Interviewer: The target is a LysR substrate-binding domain-containing protein from Limosilactobacillus fermentum.

Target sequence: MEVAHQELSRAKQERIRFGLPPIIGNYFFPAYTPALLAAGLLQRLEVEDHGSRELTKMLAHGIIDMALLGSLAPLQQDSFSTQVITRAPIQIIVAPDHPLATQTAGVSFQDLKKEPFITLANEYVHAQAFHQVSRAAGVRPKVVFKTHDVHVLKTLVAKNSGISFLTTLALEPQDHLVALPLLDLGAPEFIISVATRANRLLSAPGQNLWNLLTSKGN

Starting minibinder: MTDREELYDLVESFMNQLEQQSGIPMAEQNKGKVFPKVYKEAKPLFPDFTEEEIFEVYLEVWKKFQ

A model of the two together, with the target as the first chain:
């Protein structure tokens, strides 16, 4: 019992407990897998797939060592060490045959007030983004469907069941969707940051992962 | 979705945002100081809801964070 426990403890010390929201994972793994393999880090990841709120709690309580977190502004809390690693637009997505699809220079949110919207559930910062642009424009388009599943959202938009507001990091060519920039001043963007607890040293593999994630964010 | 369901979603999303910005779990924040911020955020988008109706939705969302 004691020897097996010690060996399991040593194996855990070589792993990185890593929090990763699903929408960020769709960006993260294609972007970083070659570098992770080259550094010997991919096999060390013990991934926790949760929304940013739950991951923040897990990080604070020491359940995970490091997380990627989505936000609409750079994170500024003293309990974490954070660094922005990428930014991407949040854009209006429509089916290719939607009348708006030709507005490739962008749209004003005011012009969308009569459009039915399909939104992501509240564990996504995209819900905050939708409410933020609605307040700024002074309009509240009708939400006809809410989902926790980004693929369900994309499928419904592609079939012209409504339009949506989604980060371009979640789009793939095979989705057959048109993304339109918002022309509104101060339109939000999706920010991905890496986070650890401020007062905790990372293990050697954890430090290597941090360095890999932050070395190109300059 | 009904207007009340949309109000619920806005209130929950805003409370998630407040939690993320402060780093303090909503359950540990002051319930009476949070509501004025929620009301200021919600009322412009839901002008047909009274303060009392918005407060009732707020209390339902508050329970979810406990």
């Amino acid at each position: 019992m004691e020897v097996a426990h010690q060996e399991l403890s040593r194996a855990k010390q070589e792993r990185i407990r890593f929090g990763l929201p699903p929408i960020i994972g769709n960006y993260f793994f294609p972007a970083y897998t070659p570098a992770l393999l080259a550094a010997g880090l991919l096999q060390r990841l013990e991934v926790e797939d949760h929304g940013s709120r739950e991951l923040t709690k897990m990080l604070a309580h020491g359940i995970i060592d490091m997380a990627l977190l989505g936000s609409l502004a750079p994170l500024q809390q003293d309990s974490f060490s954070t660094q922005v690693i990428t930014r991407a637009p949040i854009q209006i997505i429509v089916a290719p045959d939607h009348p708006l699809a030709t507005q490739t220079a962008g749209v004003s949110f005011q012009d969308l007030k009569k459009e039915p919207f399909i939104t992501l559930a509240n564990e996504y910062v995209h819900a905050q983004a939708f409410h933020q642009v609605s307040r700024a424009a002074g309009v509240r388009p009708k939400v006809v469907f809410k989902t926790h599943d980004v693929h369900v959202l994309k499928t419904l938009v592609a079939k012209n069941s409504g339009i949506s507001f989604l980060t371009t990091l979640a789009l793939e060519p095979q989705d057959h969707l048109v993304a339109l920039p918002l022309l509104d001043l101060g339109a939000p963007e999706f920010i991905i940051s890496v986070a650890t607890r401020a007062n905790r040293l990372l293990s050697a593999p954890g430090q290597n992962l941090w360095n890999l994630l932050t070395s190109k964010g300059n | 979705m009904t207007d009340r369901e949309e109000l619920y979603d806005l209130v929950e999303s805003f409370m998630n945002q407040l939690e993320q910005q402060s780093g303090i779990p909503m359950a540990e924040q002051n319930k009476g100081k949070v509501f004025p911020k929620v009301y200021k955020e919600a009322k412009p988008l839901f002008p047909d809801f009274t303060e009392e109706e918005i407060f009732e939705v707020y209390l339902e969302v508050w329970k979810k964070f406990q």

Designer: All structures and binding effects here come from computation, not experiment.

Interviewer: What does the first trial, Asp3Gly/Glu6Met, do to the binder?

Designer: It is predicted to weaken binding greatly, leaving no reliable pose. Both acids, in helix 1, originally form salt bridges with the target's Arg140 and Lys142, which neither glycine nor methionine can do. The starting design remains the baseline.

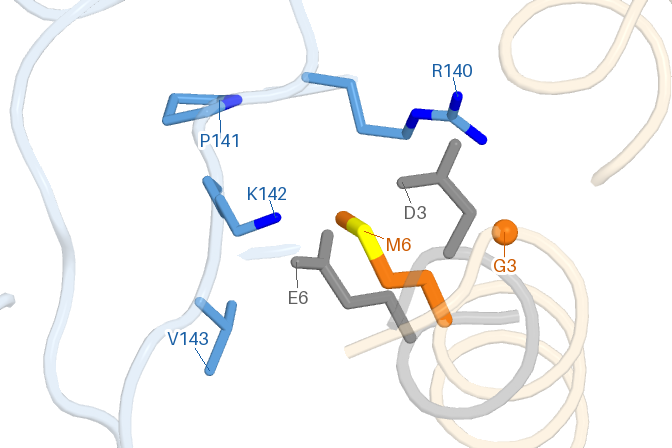
Asp3Gly/Glu6Met near target Arg140 and Lys142, with old side chains gray, new ones orange and target residues blue. The close-ups each come from a single predicted structure, whose polar contacts are dashed; the discussion ignores those that don't recur across predictions.

Interviewer: What about Ser13Ala/Glu19Asp/Glu41Phe?

Designer: The calculation strongly disfavors it. Ala13 trades a hydrogen bond to the backbone of target Gln128 for packing, and Asp19 keeps the salt bridge to target Arg53. In helix 2, Phe41 lies against target His131, Gln132 and Arg135 but gives up glutamate's salt bridge to Arg135, a possible cause.

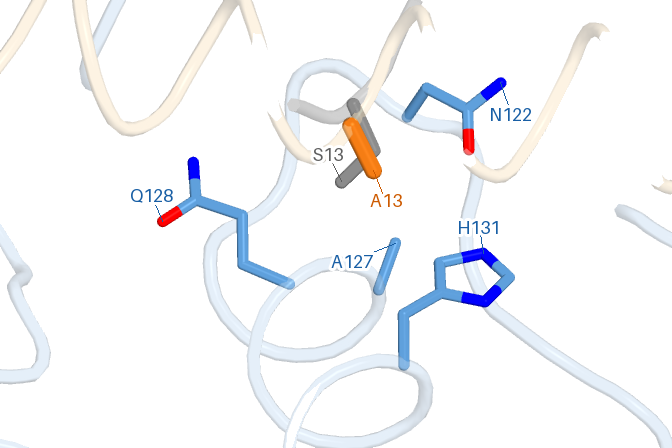
Ser13Ala beside target Asn122, Ala127, Gln128 and His131.

Interviewer: And Thr2Tyr/Glu19Trp?

Designer: That is predicted to bind far worse, with no dependable placement. Thr2 only grazes the target, whereas Glu19 pairs with its Arg53. Replacing that charge with a bulky ring may be costly.

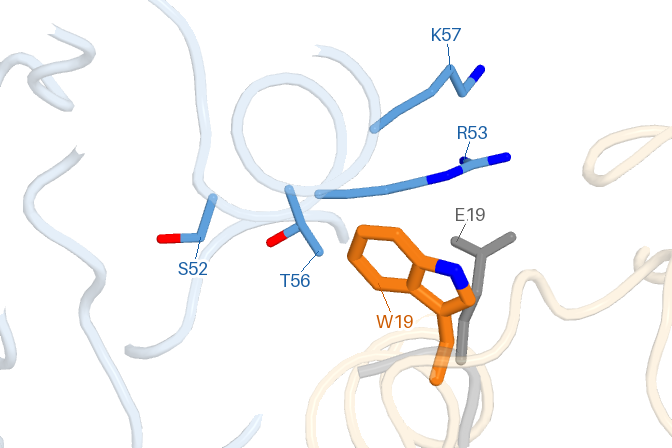
Glu19Trp near target Arg53, Thr56 and Lys57.

Interviewer: How does Ser22Gly/Leu45Ile fare?

Designer: It is predicted to diminish binding sharply. Leu45, in helix 2, rests on target Ser134, Arg135 and Arg140. Isoleucine swaps Ser134 for His131, and binder Glu41 stops packing on Arg135. Position 22 has little contact either way, but glycine and isoleucine may both make the helices less stable.

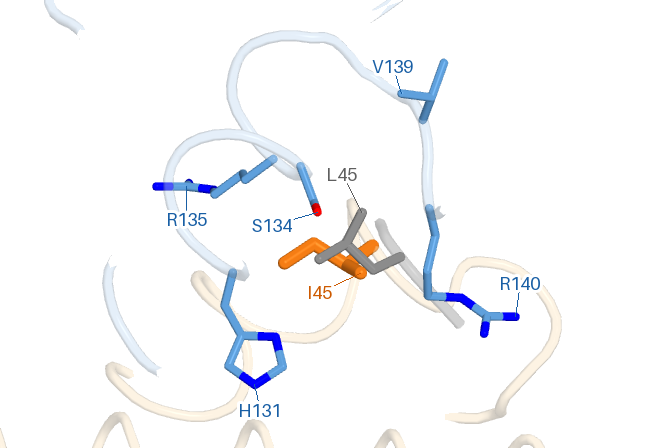
Leu45Ile among target His131, Ser134, Arg135 and Arg140.

Interviewer: What happens with Gly23Ser/Leu45Trp?

Designer: The pair is predicted to be very harmful, and no convincing complex emerges. Tryptophan may be too large for leucine's place against target Arg135 and Arg140. Alternatively, the loop at Gly23, which just brushes the target, may need glycine's flexibility.

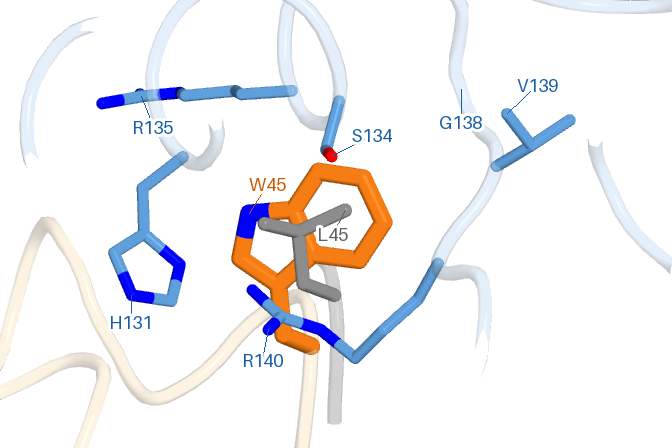
Leu45Trp near target Ser134, Arg135 and Arg140.

Interviewer: What about Ser13Leu/Asn16Tyr?

Designer: It is predicted to boost binding and becomes the baseline. In helix 1, Ser13 and Asn16 make hydrogen bonds, the first to target Gln128 and the second to target Arg53 and Asn122. Now Leu13 packs against the target's Asn122 and His131, and Tyr16 against its Arg53, Asn122 and Glu123. Binder Glu41 gains a hydrogen bond to His131, while binder Met1 lets go. Covering this polar surface with larger side chains seems to outweigh the lost bonds, though the credit cannot be divided.

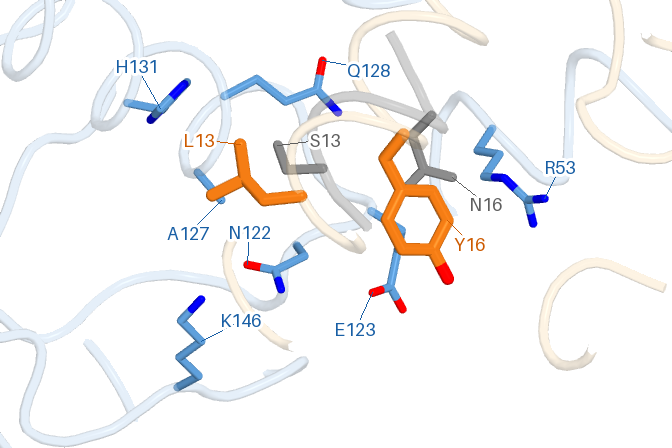
Ser13Leu/Asn16Tyr with target Arg53, Asn122, Glu123 and His131.

Interviewer: On that baseline, what does Gln17Tyr/Pro44Phe/Leu45Phe do?

Designer: It is predicted to be harmless but no real help, so the baseline stays. Phe44 reaches target Arg135 and Gly138, where proline has no steady contact. Phe45 adds target Ser134 and Arg135 to leucine's contact with Arg140. But Tyr17 only skims target Gln128, which glutamine packs against, so gains and losses may cancel.

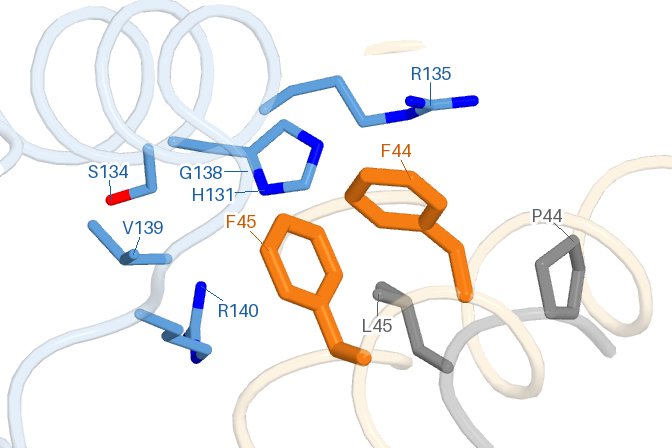
Pro44Phe/Leu45Phe beside target Ser134, Arg135, Gly138 and Arg140.

Interviewer: And Pro36Lys/Lys37Leu/Leu45Phe?

Designer: This one is predicted to bind worse. Positions 36 and 37, in helix 2, stay clear of the target, and Phe45 simply rests on target Arg140 as leucine does. The contacts do not explain the decline.

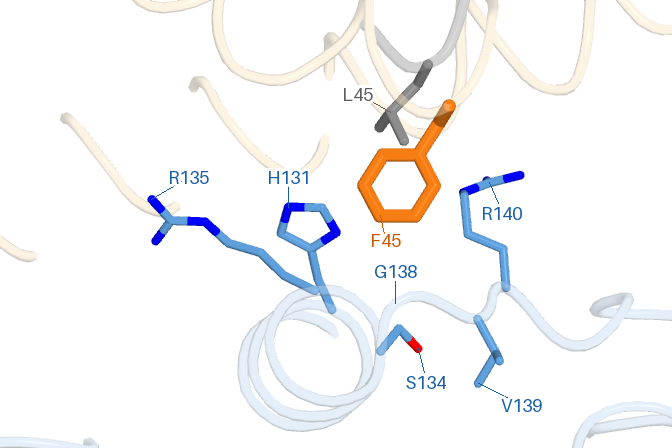
Leu45Phe near target Arg135 and Arg140.

Interviewer: What comes of Asp3Arg/Gln17Tyr/Lys31Phe?

Designer: It is heavily disfavored by the calculation, with no trustworthy pose. In the baseline, only Gln17 of the three holds a steady contact, with target Gln128, so the cause is unclear.

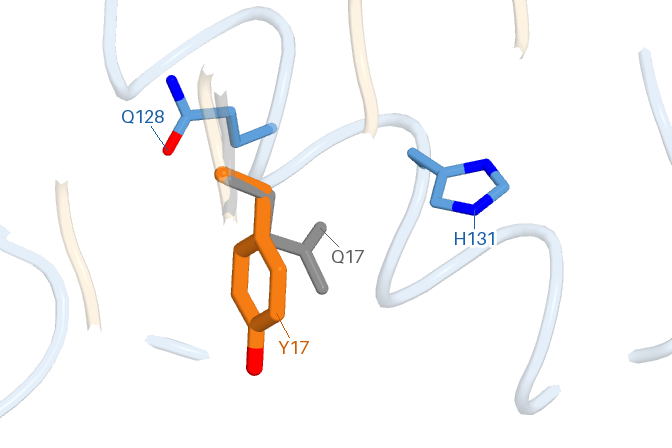
Gln17Tyr overlaid on the baseline's pose, near target Gln128 and His131.

Interviewer: How about Glu12Tyr/Gln17Tyr/Gln20Glu?

Designer: These helix 1 changes are predicted to weaken binding. Tyr12 replaces a hydrogen bond to target Asn122 with packing, Tyr17 hardly reaches target Gln128, and Glu20 loses glutamine's contact with target Val125. The binder shifts and its Tyr16 leaves target Asn122 and Glu123, suggesting that the original polar residues help seat the helix.

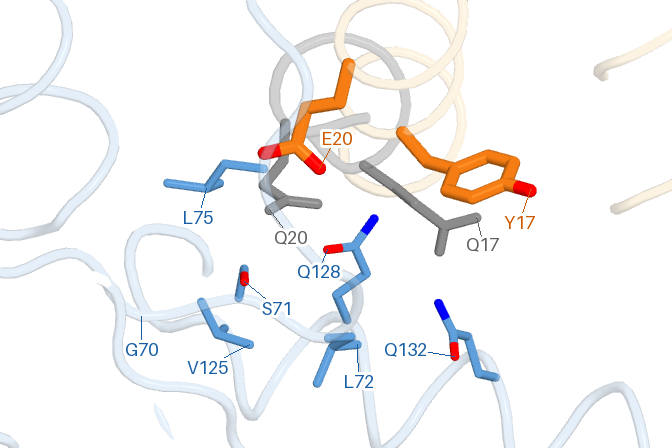
Gln17Tyr/Gln20Glu near target Val125, Gln128 and Gln132.

Interviewer: What does Asp3Arg/Pro44Phe/Leu45Phe give?

Designer: It is predicted to strengthen binding, and all three changes are carried forward. Phe44 makes new contact with target Arg135 and Gly138, while Phe45 extends beyond target Arg140 to His131, Ser134 and Arg135. Flat rings can lie well along arginine side chains. Binder Glu6 and Asp9 also gain salt bridges to target Lys142 and Arg140, respectively.

Position 3 has no steady contact before or after. Yet the same phenylalanines give no predicted gain when combined with Gln17Tyr instead, so they cannot take sole credit.

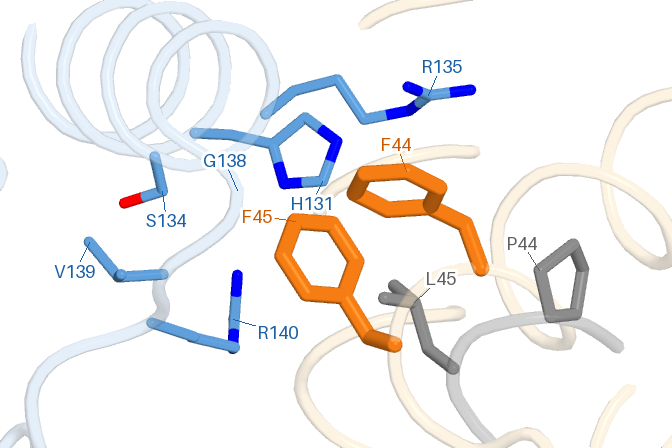
Pro44Phe/Leu45Phe with target His131, Ser134, Arg135, Gly138 and Arg140.

Interviewer: From there, what about Leu13Phe/Gln17Asn?

Designer: Binding is predicted to diminish greatly, and the binder's position becomes uncertain. Leu13 nestles among target Asn122, Ala127, Gln128 and His131, where a rigid ring may not fit. Asparagine may also be too short to keep Gln17's contact with Gln128.

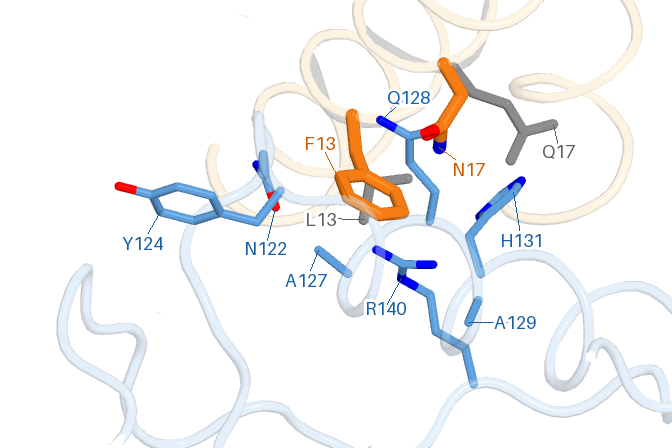
Leu13Phe/Gln17Asn overlaid on the baseline's pose, among target Asn122, Ala127, Gln128 and His131.

Interviewer: And Phe45Tyr/Phe65Thr?

Designer: The calculation disfavors it by a wide margin. Tyr45 loses phenylalanine's contact with target Ser134, binder Phe44 leaves target Gly138, and binder Asp9 loses its salt bridge to target Arg140. The added hydroxyl may unsettle this patch. Phe65, in helix 3, only grazes target Arg53 and threonine makes no steady contact, but the ring could matter to the binder's fold.

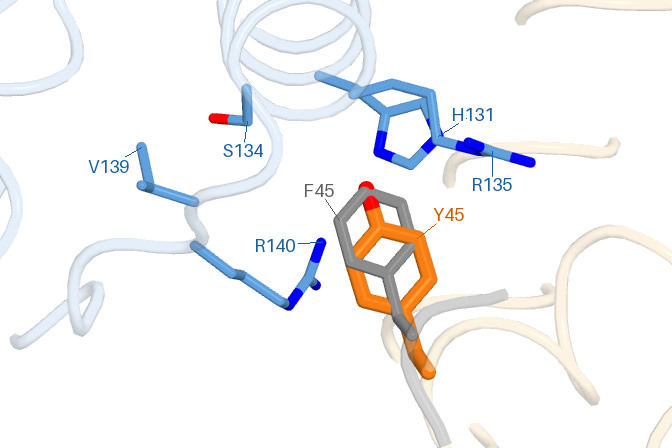
Phe45Tyr beside target His131, Ser134, Arg135 and Arg140.

Interviewer: What happens with Leu10Tyr/Phe45His/Phe65Ser?

Designer: It is predicted to bind much worse, without a credible pose. Leu10 and Phe45 both lean on target His131 and Arg140, and more polar replacements may spoil that shared packing. Removing the ring at 65 is again a possible contributor.

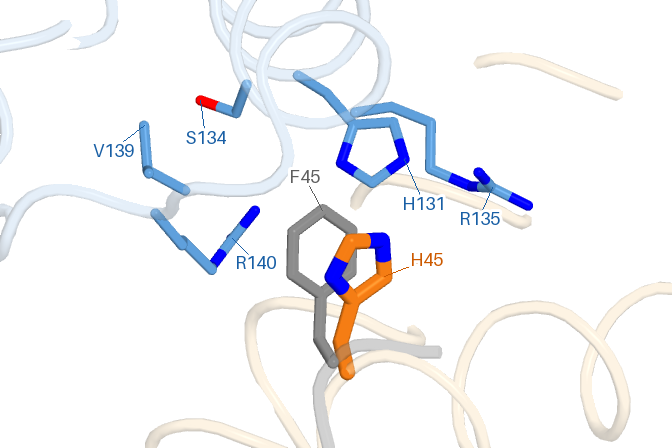
Phe45His overlaid on the baseline's pose, near target His131, Arg135 and Arg140.

Interviewer: How does Gln17Tyr/Pro25Ile fare?

Designer: It is predicted to be helpful and becomes the baseline. Tyr17 keeps glutamine's packing on target Gln128 and adds a hydrogen bond to target Gln132. Binder Phe14 now meets target His131 as binder Leu10 leaves it, and binder Gln20 reaches target Arg53 and the backbone of Glu123. Position 25, in a loop, has no steady contact either way, but removing proline might let the helix settle differently. Earlier trials with Tyr17 bring no predicted gain, so its value seems to depend on context.

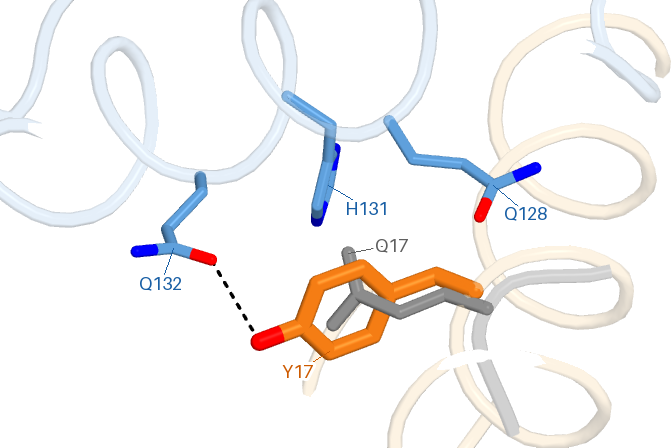
Gln17Tyr with target Gln128, His131 and Gln132.

Interviewer: What about Leu10Gln/Tyr16Leu/Phe44Leu?

Designer: That is predicted to weaken binding substantially. Gln10 adds hydrogen bonds to target His131 and Arg140, but Leu16 loses tyrosine's contact with target Glu123, and Leu44 loses target Gly138 and scarcely reaches Arg135. Binder Tyr17 also parts from target Gln128 and Gln132. The new bonds apparently cannot make up for the lost packing.

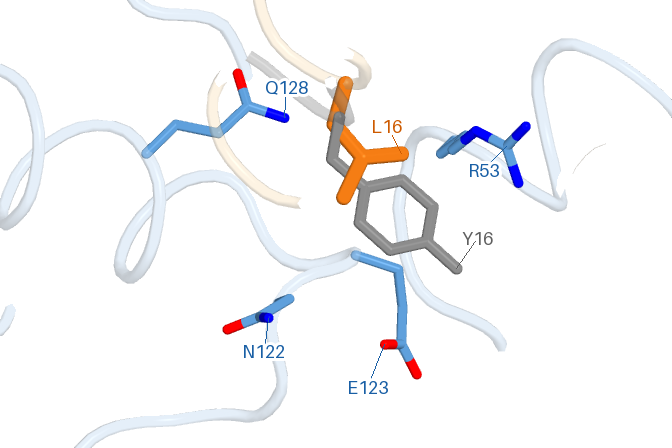
Tyr16Leu near target Arg53, Asn122 and Glu123.

Interviewer: And Glu6Gln/Tyr17Phe/Glu41Thr?

Designer: It is predicted to be very harmful, and no pose can be trusted. The changes remove the charges that pair Glu6 with target Lys142 and Glu41 with target Arg135, along with the hydroxyl that can link Tyr17 to target Gln132. Any of these losses could matter.

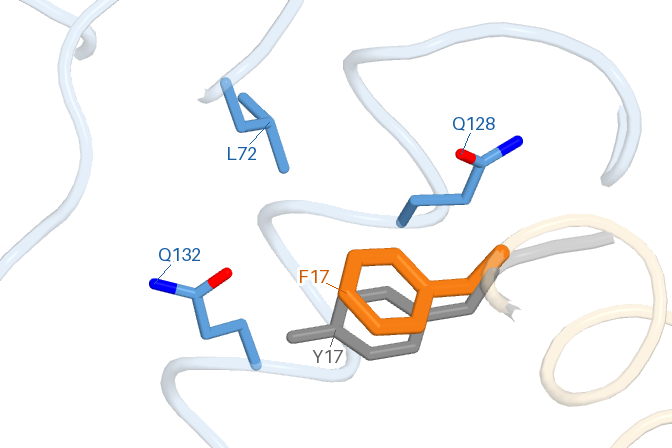
Tyr17Phe overlaid on the baseline's pose, near target Leu72, Gln128 and Gln132.

Interviewer: Which design comes out best overall?

Designer: The one carrying Asp3Arg/Ser13Leu/Asn16Tyr/Gln17Tyr/Pro25Ile/Pro44Phe/Leu45Phe. It is predicted to bind far better than the start, with a confidently modelled interface.

Final sequence: MTRREELYDLVELFMYYLEQQSGIIMAEQNKGKVFPKVYKEAKFFFPDFTEEEIFEVYLEVWKKFQ

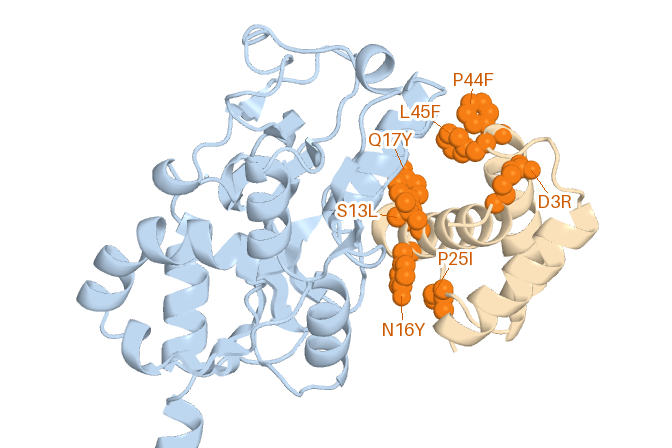
The final complex, with the target pale blue, the binder pale orange and changed side chains as orange spheres.

Interviewer: What does this target want from a binder?

Designer: The predictions favor close packing flanked by acids. On binder helix 1, that means leucine at 13 against target Ala127 and His131, tyrosine at 16 against target Arg53 and Glu123, and, in the right setting, tyrosine at 17 reaching target Gln132. On helix 2, they favor phenylalanines at 44 and 45 over the target's Arg135 to Arg140 patch, with binder Leu10 alongside.

Binder Glu6, Asp9, Glu19 and Glu41 answer the target's Lys142, Arg140, Arg53 and Arg135, respectively, while binder Glu12, Gln20 and Gln21 supply hydrogen bonds.

The predictions disfavor designs that remove the charge at 6, 19 or 41, put a ring at 13, shrink 16 or 44, or place isoleucine, tryptophan, tyrosine or histidine at 45. Since every trial combines changes, these preferences are inferences about individual positions.